Student: What surface of the target does the binder cover?

Tutor: A patch of strands and neighbouring loops, mixing acidic, small and nonpolar side chains, on immunity protein 51 of a polymorphic toxin system from Mycobacteriaceae. All structures and binding outcomes here come from a predictive model, not from measurement.

Student: The target sequence is: MDPFFLDDEDPASVALLLSTGDLTVDAAVEAHGHTPNGDFWTGVAEYLISNYRPDLSDVFEFDPEAGTFAAYGNRDQLLALADLMRPAVTDSDAIGALISTATAAGHEFDD

The starting nanobody, numbered sequentially along its chain, is: EVQLVESGGGVVQPGGSLRLSCVASRITSVTGTKAWYRQTPGNQRDWLATIFRSGRTTYADSVKGRFTVSRDNAKNTVYLQMNSLRPEDTALYYCRDKIHQYWGQGTLVTVSS

Here is the predicted structure of the unmutated complex.
């Protein structure tokens, strides 16, 4: 699951969590004018869903904090979301390209 | 430091009501997702209700219509209003911070004649 944590202790309330603020990609996010907080990564999730996995639209409840990205929903769909996001979370070139492309398409990050 | 403290448990007759409180510490935010659970001896914890940051709530079928979760952000407190209590509601009730993975110590509710 790295760097994500899946809390599936309660199958009625499964959560996908990402601790923010200590990722290697943080410097790249900041260099592109954004704050790498939970709201930023929620924006990344929403952009990736709308462009690559529209079947995952409206299946999650997002609940970010400044230090945490959080999504709630179905376990298998959350695992798919984690896989979709992992390149952006772990690769500074990938997140930089994503920010540039998403911004050019008019996507707004709420960080 | 103290993370979550439940209170408001006690002894009540069938058909009665109780309001449980869950106070978050100064370090943890009450605005994140919180959930209520209960546990009887020898059993796993049962999920009862969740309140999300958005204010949206969800309930287990066993308590829907009888229990209401709410929050007061000014007091760093989440509440569980329990109405129409039954003997099978007797349990240790827990509050949980889903984002930070914290559990409280629990507060005991006994529903007995």
């Amino acid at each position: 699951m790295d760097p994500f944590f899946l809390d599936d202790e309660d199958p009625a309330s499964v959560a996908l969590l990402l601790s923010t603020g200590d990722l290697t990609v943080d410097a790249a996010v900041e260099a592109h004018g954004h704050t790498p907080n939970g709201d930023f990564w929620t924006g990344v999730a929403e952009y990736l869903i709308s462009n690559y996995r529209p079947d995952l639209s409206d299946v999650f409840e997002f609940d970010p904090e400044a230090g945490t990205f959080a999504a709630y929903g179905n376990r298998d769909q959350l695992l798919a979301l984690a896989d979709l996001m992992r390149p952006a979370v772990t690769d500074s070139d990938a997140i930089g390209a994503l920010i540039s492309t998403a911004t050019a398409a008019g996507h707004e990050f709420d960080d | 430091e103290v993370q979550l403290v439940e209170s408001g448990g006690g002894v009540v007759q069938p058909g009665g009501s109780l309001r449980l409180s869950c106070v978050a510490s100064r370090i943890t935010s009450v605005t994140g997702t919180k959930a209520w659970y209960r546990q009887t001896p020898g059993n796993q914890r049962d999920w009862l209700a969740t309140i999300f940051r958005s204010g949206r709530t969800t309930y287990a079928d066993s308590v829907k219509g009888r229990f209401t979760v709410s929050r007061d952000n000014a007091k760093n407190t989440v509440y569980l209003q329990m109405n129409s209590l039954r003997p099978e509601d007797t349990a240790l009730y827990y509050c949980r911070d889903k984002i930070h993975q914290y559990w409280g110590q629990g507060t005991l509710v006994t529903v007995s004649s």

Trial 1 makes binder edits T33L in CDR1 and I99Y in CDR3. What do the old residues touch?

Tutor: That is unclear, since the starting design has no reliable placement on the target. The predicted effect is negative. The variant is no better placed, so contacts offer no explanation.

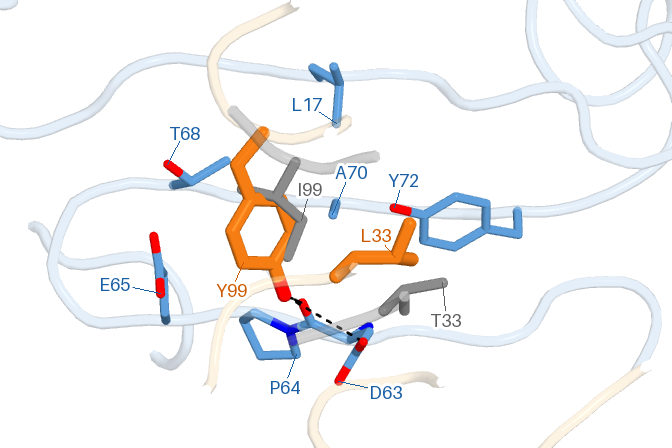
T33L and I99Y near target D63, E65 and Y72, with old side chains gray, new ones orange and target residues blue. Only one of the repeated predictions is pictured each time, with dashes for its possible hydrogen bonds; the description keeps to bonds found in a majority of the models.

Student: Trial 2 is T28I, in the binder's CDR1?

Tutor: T28 likewise has no known partner. The edit is predicted to be beneficial, and becomes the running best. The binder now takes a defined pose, yet I28 makes no consistent contact with the target. It may act indirectly, by shaping the loop.

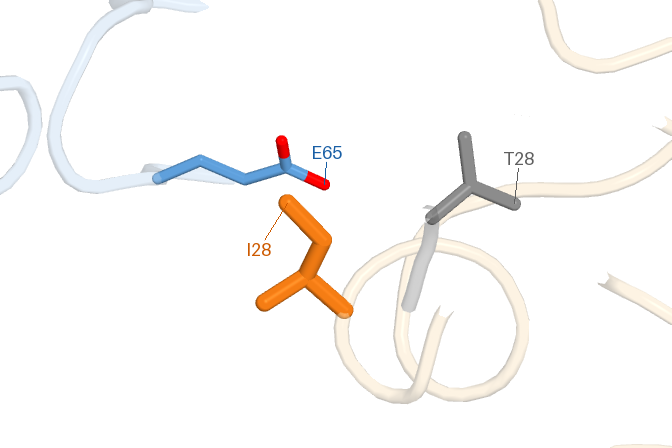
T28I with target E65.

Student: Trial 3 pairs F52E and S54T in CDR2.

Tutor: Binder F52 rests against target E61 and Y72, and binder S54 hydrogen-bonds to E61. The calculation strongly disfavors the pair, and the pose becomes uncertain. A carboxylate beside E61 probably repels it, though S54T may contribute.

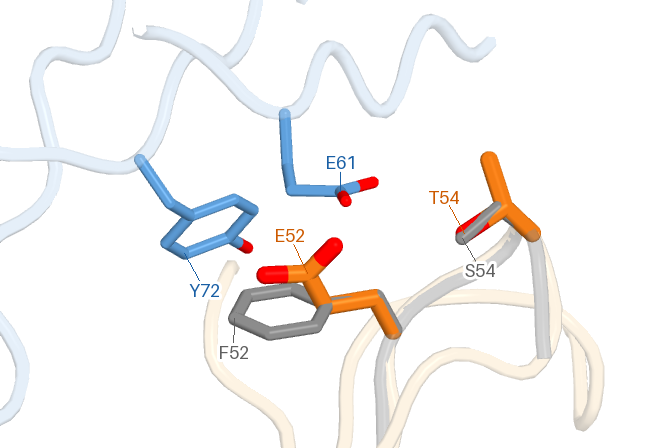
F52E and S54T with target E61 and Y72.

Student: What about Q101I in CDR3, trial 4?

Tutor: Q101 lies against target D7 and hydrogen-bonds to it. The edit is predicted to be deleterious, leaving no dependable pose. Isoleucine cannot supply that hydrogen bond, which may be why.

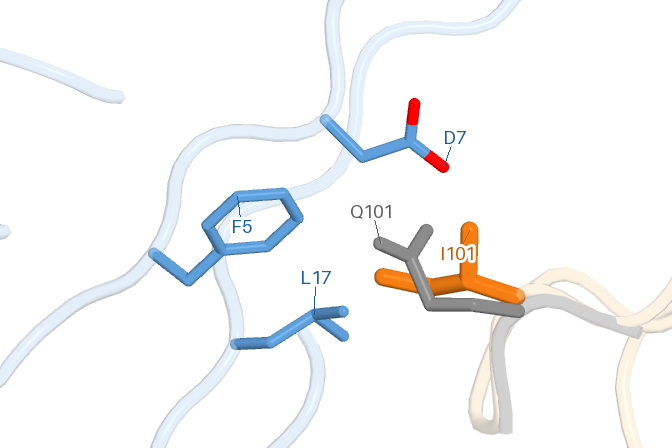
Q101I with target F5, D7 and L17.

Student: Trial 5 combines G32N in CDR1 with F52I.

Tutor: G32 only grazes target D63 and E65, while F52 meets E61 and Y72. The predicted effect is strongly negative, and the placement is lost. Isoleucine may be a poor substitute for a flat ring, but either edit could be responsible.

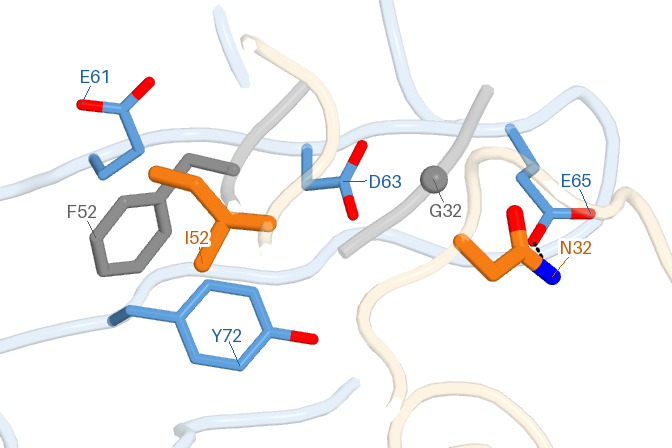
G32N and F52I with target E61, D63, E65 and Y72.

Student: And R96Y in CDR3, trial 6?

Tutor: R96 forms salt bridges with target D7 and E9. Tyrosine is disfavored by the calculation, and no clear pose remains. Those acids presumably prefer a positive partner to a neutral ring.

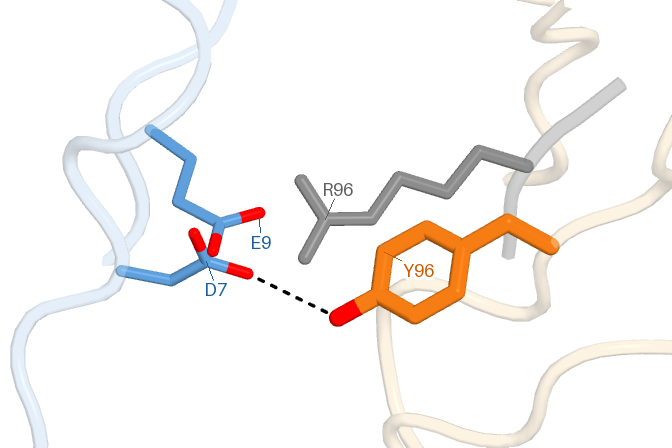
R96Y with target D7 and E9.

Student: Trial 7 is R53L, in CDR2.

Tutor: R53 leans on target D63, forms salt bridges with D63 and E65, and hydrogen-bonds to the P64 backbone. The predicted effect is negative, with the pose unresolved. Leucine probably offers too little in exchange for those contacts.

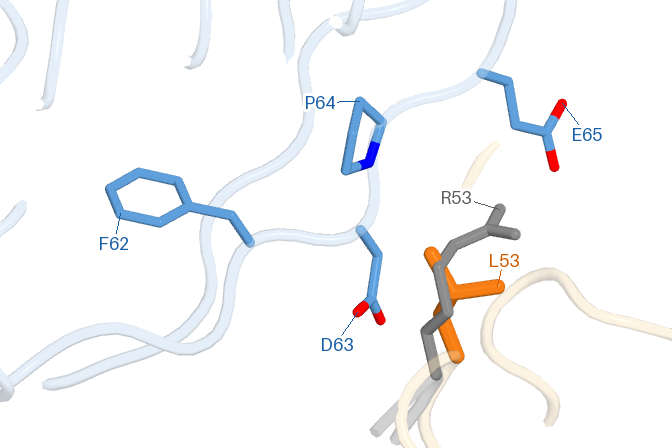
R53L with target D63, P64 and E65.

Student: How does I99L fare in trial 8?

Tutor: I99 sits against target D63, E65, T68 and A70. The swap is predicted to be neutral, so the running best stands. Leucine keeps E65 and T68, which suggests some latitude in aliphatic shape here.

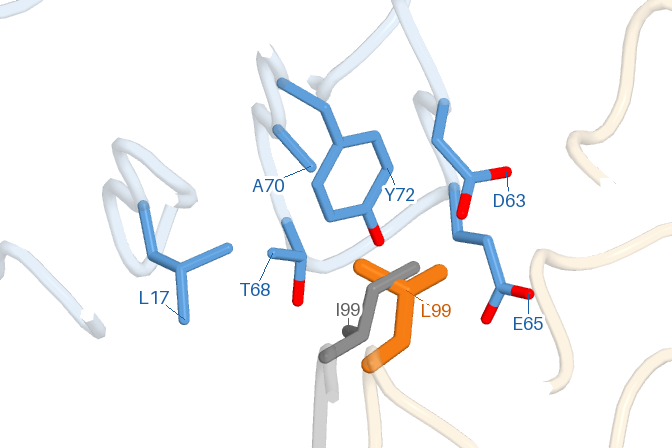
I99L with target D63, E65, T68 and A70.

Student: Trial 9 tries R53N.

Tutor: Again this replaces the arginine that reaches target D63, P64 and E65. It is predicted to be deleterious, and the binder's position turns uncertain. Asparagine can hydrogen-bond, but may be too short to engage this loop.

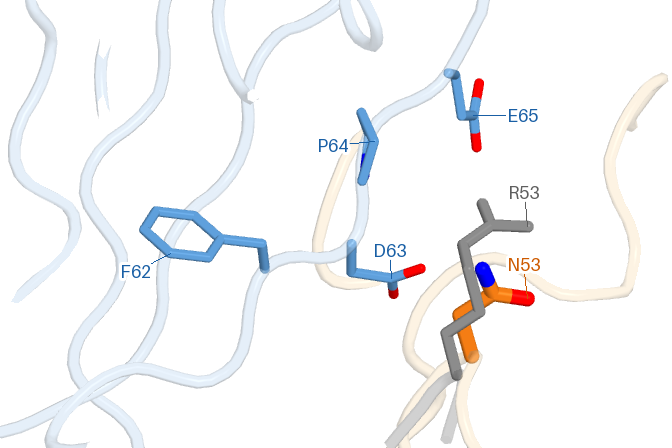
R53N with target D63, P64 and E65.

Student: Trial 10 makes F52W and R56K, both in CDR2.

Tutor: F52 contacts target E61 and Y72, and R56 lies along E61 in a salt bridge. The calculation disfavors the pair and finds no trustworthy pose. Aromaticity and charge are retained, so size or geometry may matter at either position.

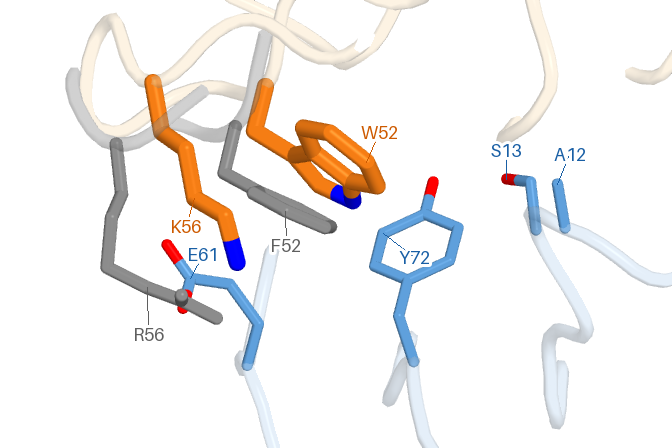
F52W and R56K with target E61 and Y72.

Student: And G32H with F52I, trial 11?

Tutor: G32 brushes target D63 and E65, and F52 lies on E61 and Y72. The predicted effect is strongly negative, without a settled pose. Sharing F52I with trial 5 makes that edit a suspect, but both trials also enlarge position 32.

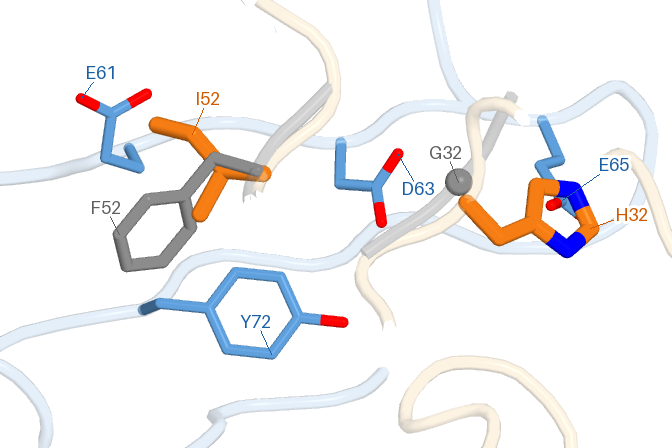
G32H and F52I with target E61, D63, E65 and Y72.

Student: Trial 12 brings K98R and I99V into CDR3.

Tutor: K98 forms a salt bridge with target D7, hydrogen-bonds to the S13 backbone and touches Y72. I99 meets D63, E65, T68 and A70. The pair is strongly favored by the calculation and joins T28I in the running best. R98 keeps lysine's contacts and adds a hydrogen bond to the S13 side chain, while V99 gives up A70. Binder R96 loses its salt bridge to E9, and binder H100 its hydrogen bond to E65. Arginine's broader hydrogen-bonding group plausibly helps, but neither edit is tested alone.

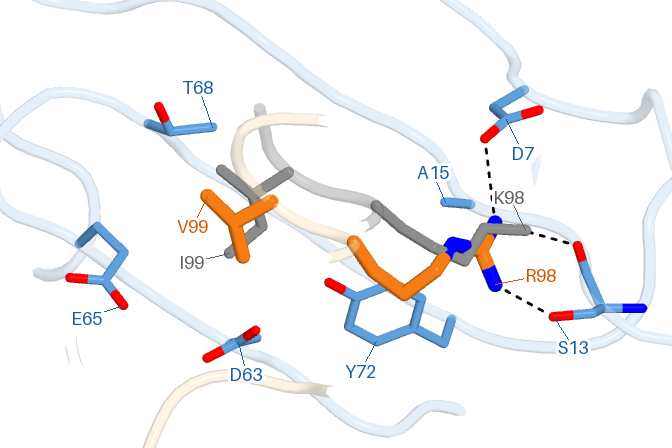
K98R and I99V with target D7, S13, D63, T68 and Y72.

Student: Trial 13 takes those positions to R98S and V99A.

Tutor: R98 engages target D7, S13 and Y72, and V99 touches D63, E65 and T68. The change is predicted to be highly deleterious. S98 keeps only Y72, to which A99 makes a backbone hydrogen bond. Binder Y37 and R96 gain contact with target E9, and binder W47 hydrogen-bonds to D10. These gains apparently cannot replace what the longer side chains reach.

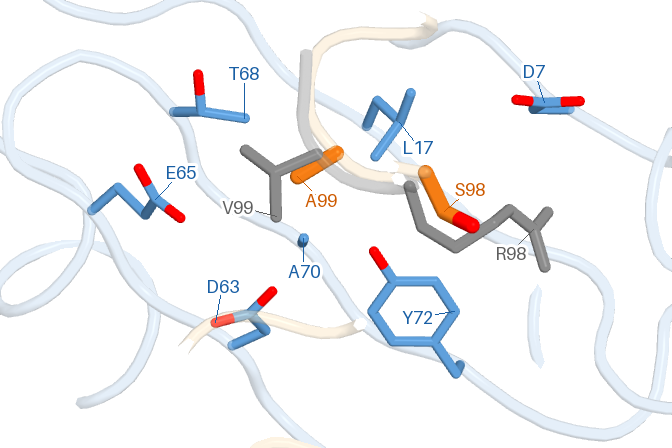
R98S and V99A with target D7, D63, T68 and Y72.

Student: What about G32S with R53Y, trial 14?

Tutor: G32 skims target D63 and E65, while R53 lies against D63 and forms salt bridges with both. The predicted effect is strongly positive, and both edits enter the running best. S32 remains marginal to the interface, and Y53 trades the salt bridges for contact with P64. Aromatic rings often stack well on proline, which could explain why tyrosine differs from leucine and asparagine, though S32 may also help. Position 53 evidently need not be charged.

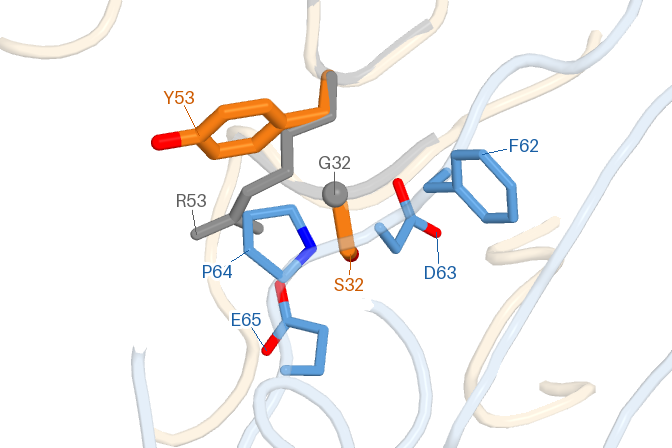
G32S and R53Y with target D63, P64 and E65.

Student: Trial 15 is S54R with R56L.

Tutor: Both old residues engage target E61, S54 by a hydrogen bond and R56 by packing and a salt bridge. The calculation heavily disfavors this pair. R54 hardly reaches E61, and L56 offers only packing. The acid loses both polar interactions, suggesting that a positive charge must be well placed to help.

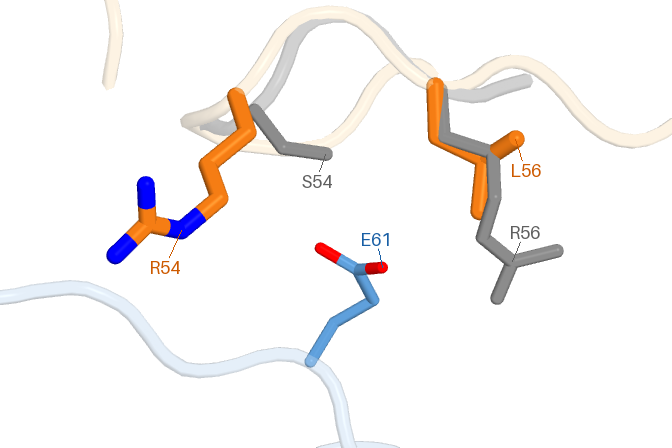
S54R and R56L with target E61.

Student: Trial 16 is F52H alone.

Tutor: F52 still rests on target E61 and Y72. The edit is predicted to be strongly deleterious. Histidine touches the same residues; elsewhere, binder R96 regains its E9 salt bridge and framework W47 loses target S13. The contacts explain little, but a smaller, more polar ring may fit less well.

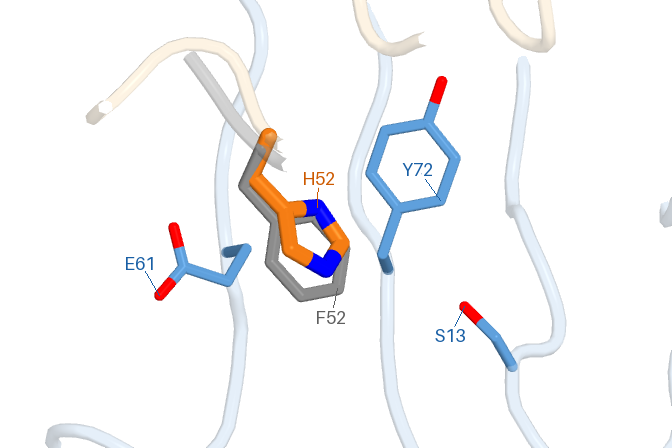
F52H with target S13, E61 and Y72.

Student: And F52H together with R56L, trial 17?

Tutor: F52 meets target E61 and Y72, and R56 pairs its charge with E61. The predicted effect is strongly negative. Both replacements keep their neighbours, but the salt bridge is gone. Since F52H alone causes a large drop, the share of R56L is unclear.

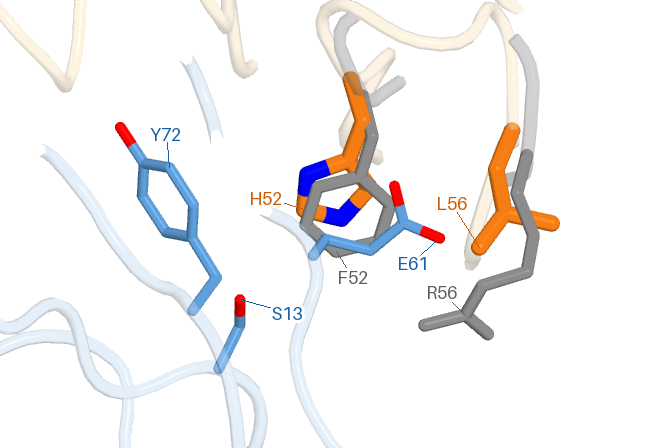
F52H and R56L with target S13, E61 and Y72.

Student: Trial 18 makes F52S and Y53W.

Tutor: F52 covers target E61 and Y72, and Y53 lies on P64. The pair is strongly disfavored by the calculation, and the pose is no longer credible. Losing the phenyl ring is a likely cause, though tryptophan's bulk could contribute.

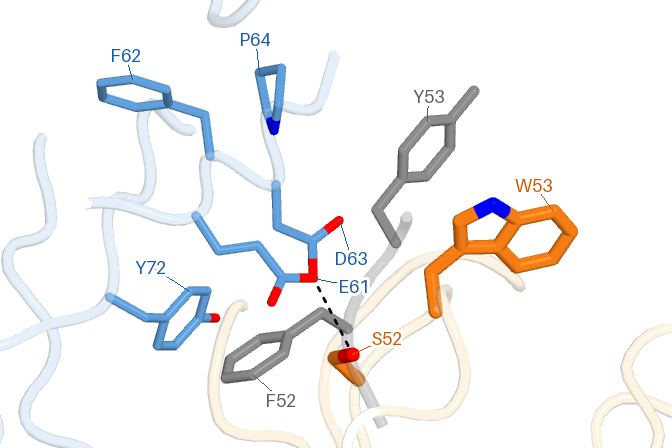
F52S and Y53W with target E61, P64 and Y72.

Student: Which design is best overall?

Tutor: That of trial 14, carrying T28I, G32S, R53Y, K98R and I99V. It is predicted to be far better than the start, with a confidently modelled interface.

Its sequence is: EVQLVESGGGVVQPGGSLRLSCVASRIISVTSTKAWYRQTPGNQRDWLATIFYSGRTTYADSVKGRFTVSRDNAKNTVYLQMNSLRPEDTALYYCRDRVHQYWGQGTLVTVSS

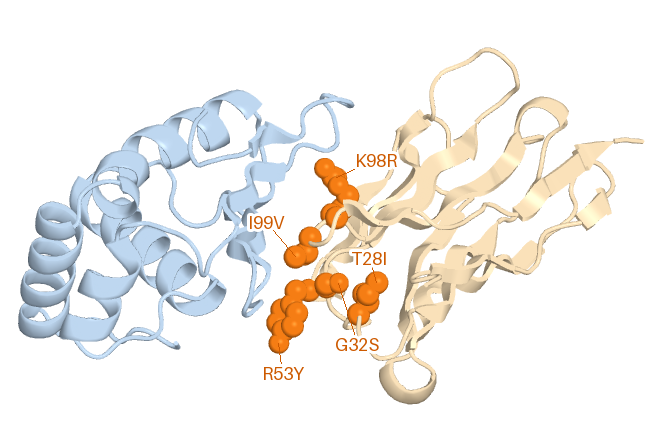
The whole final complex, with the target pale blue, the binder pale orange and side chains that differ from the start as orange spheres.

Student: So what does this target want from a binder?

Tutor: The predictions favor well-placed polar partners for its acids: binder R96 and R98 at target D7, with R98 also bonding to S13, binder S54 and R56 at E61, and binder T33 at D63. Between these they favor close packing: binder F52 on E61 and Y72, Y53 on P64, a modest aliphatic residue such as V99 on D63 and T68, and W47 on D10, A12 and S13. They also favor keeping I28, away from the interface, and Q101, which ends up against target L17.

They disfavor replacing F52, even with another ring, stripping the polar partners from D7 or E61, and shrinking 98 and 99 together. Yet more positive charge is not always favored, since the best predicted design has tyrosine in place of arginine at 53.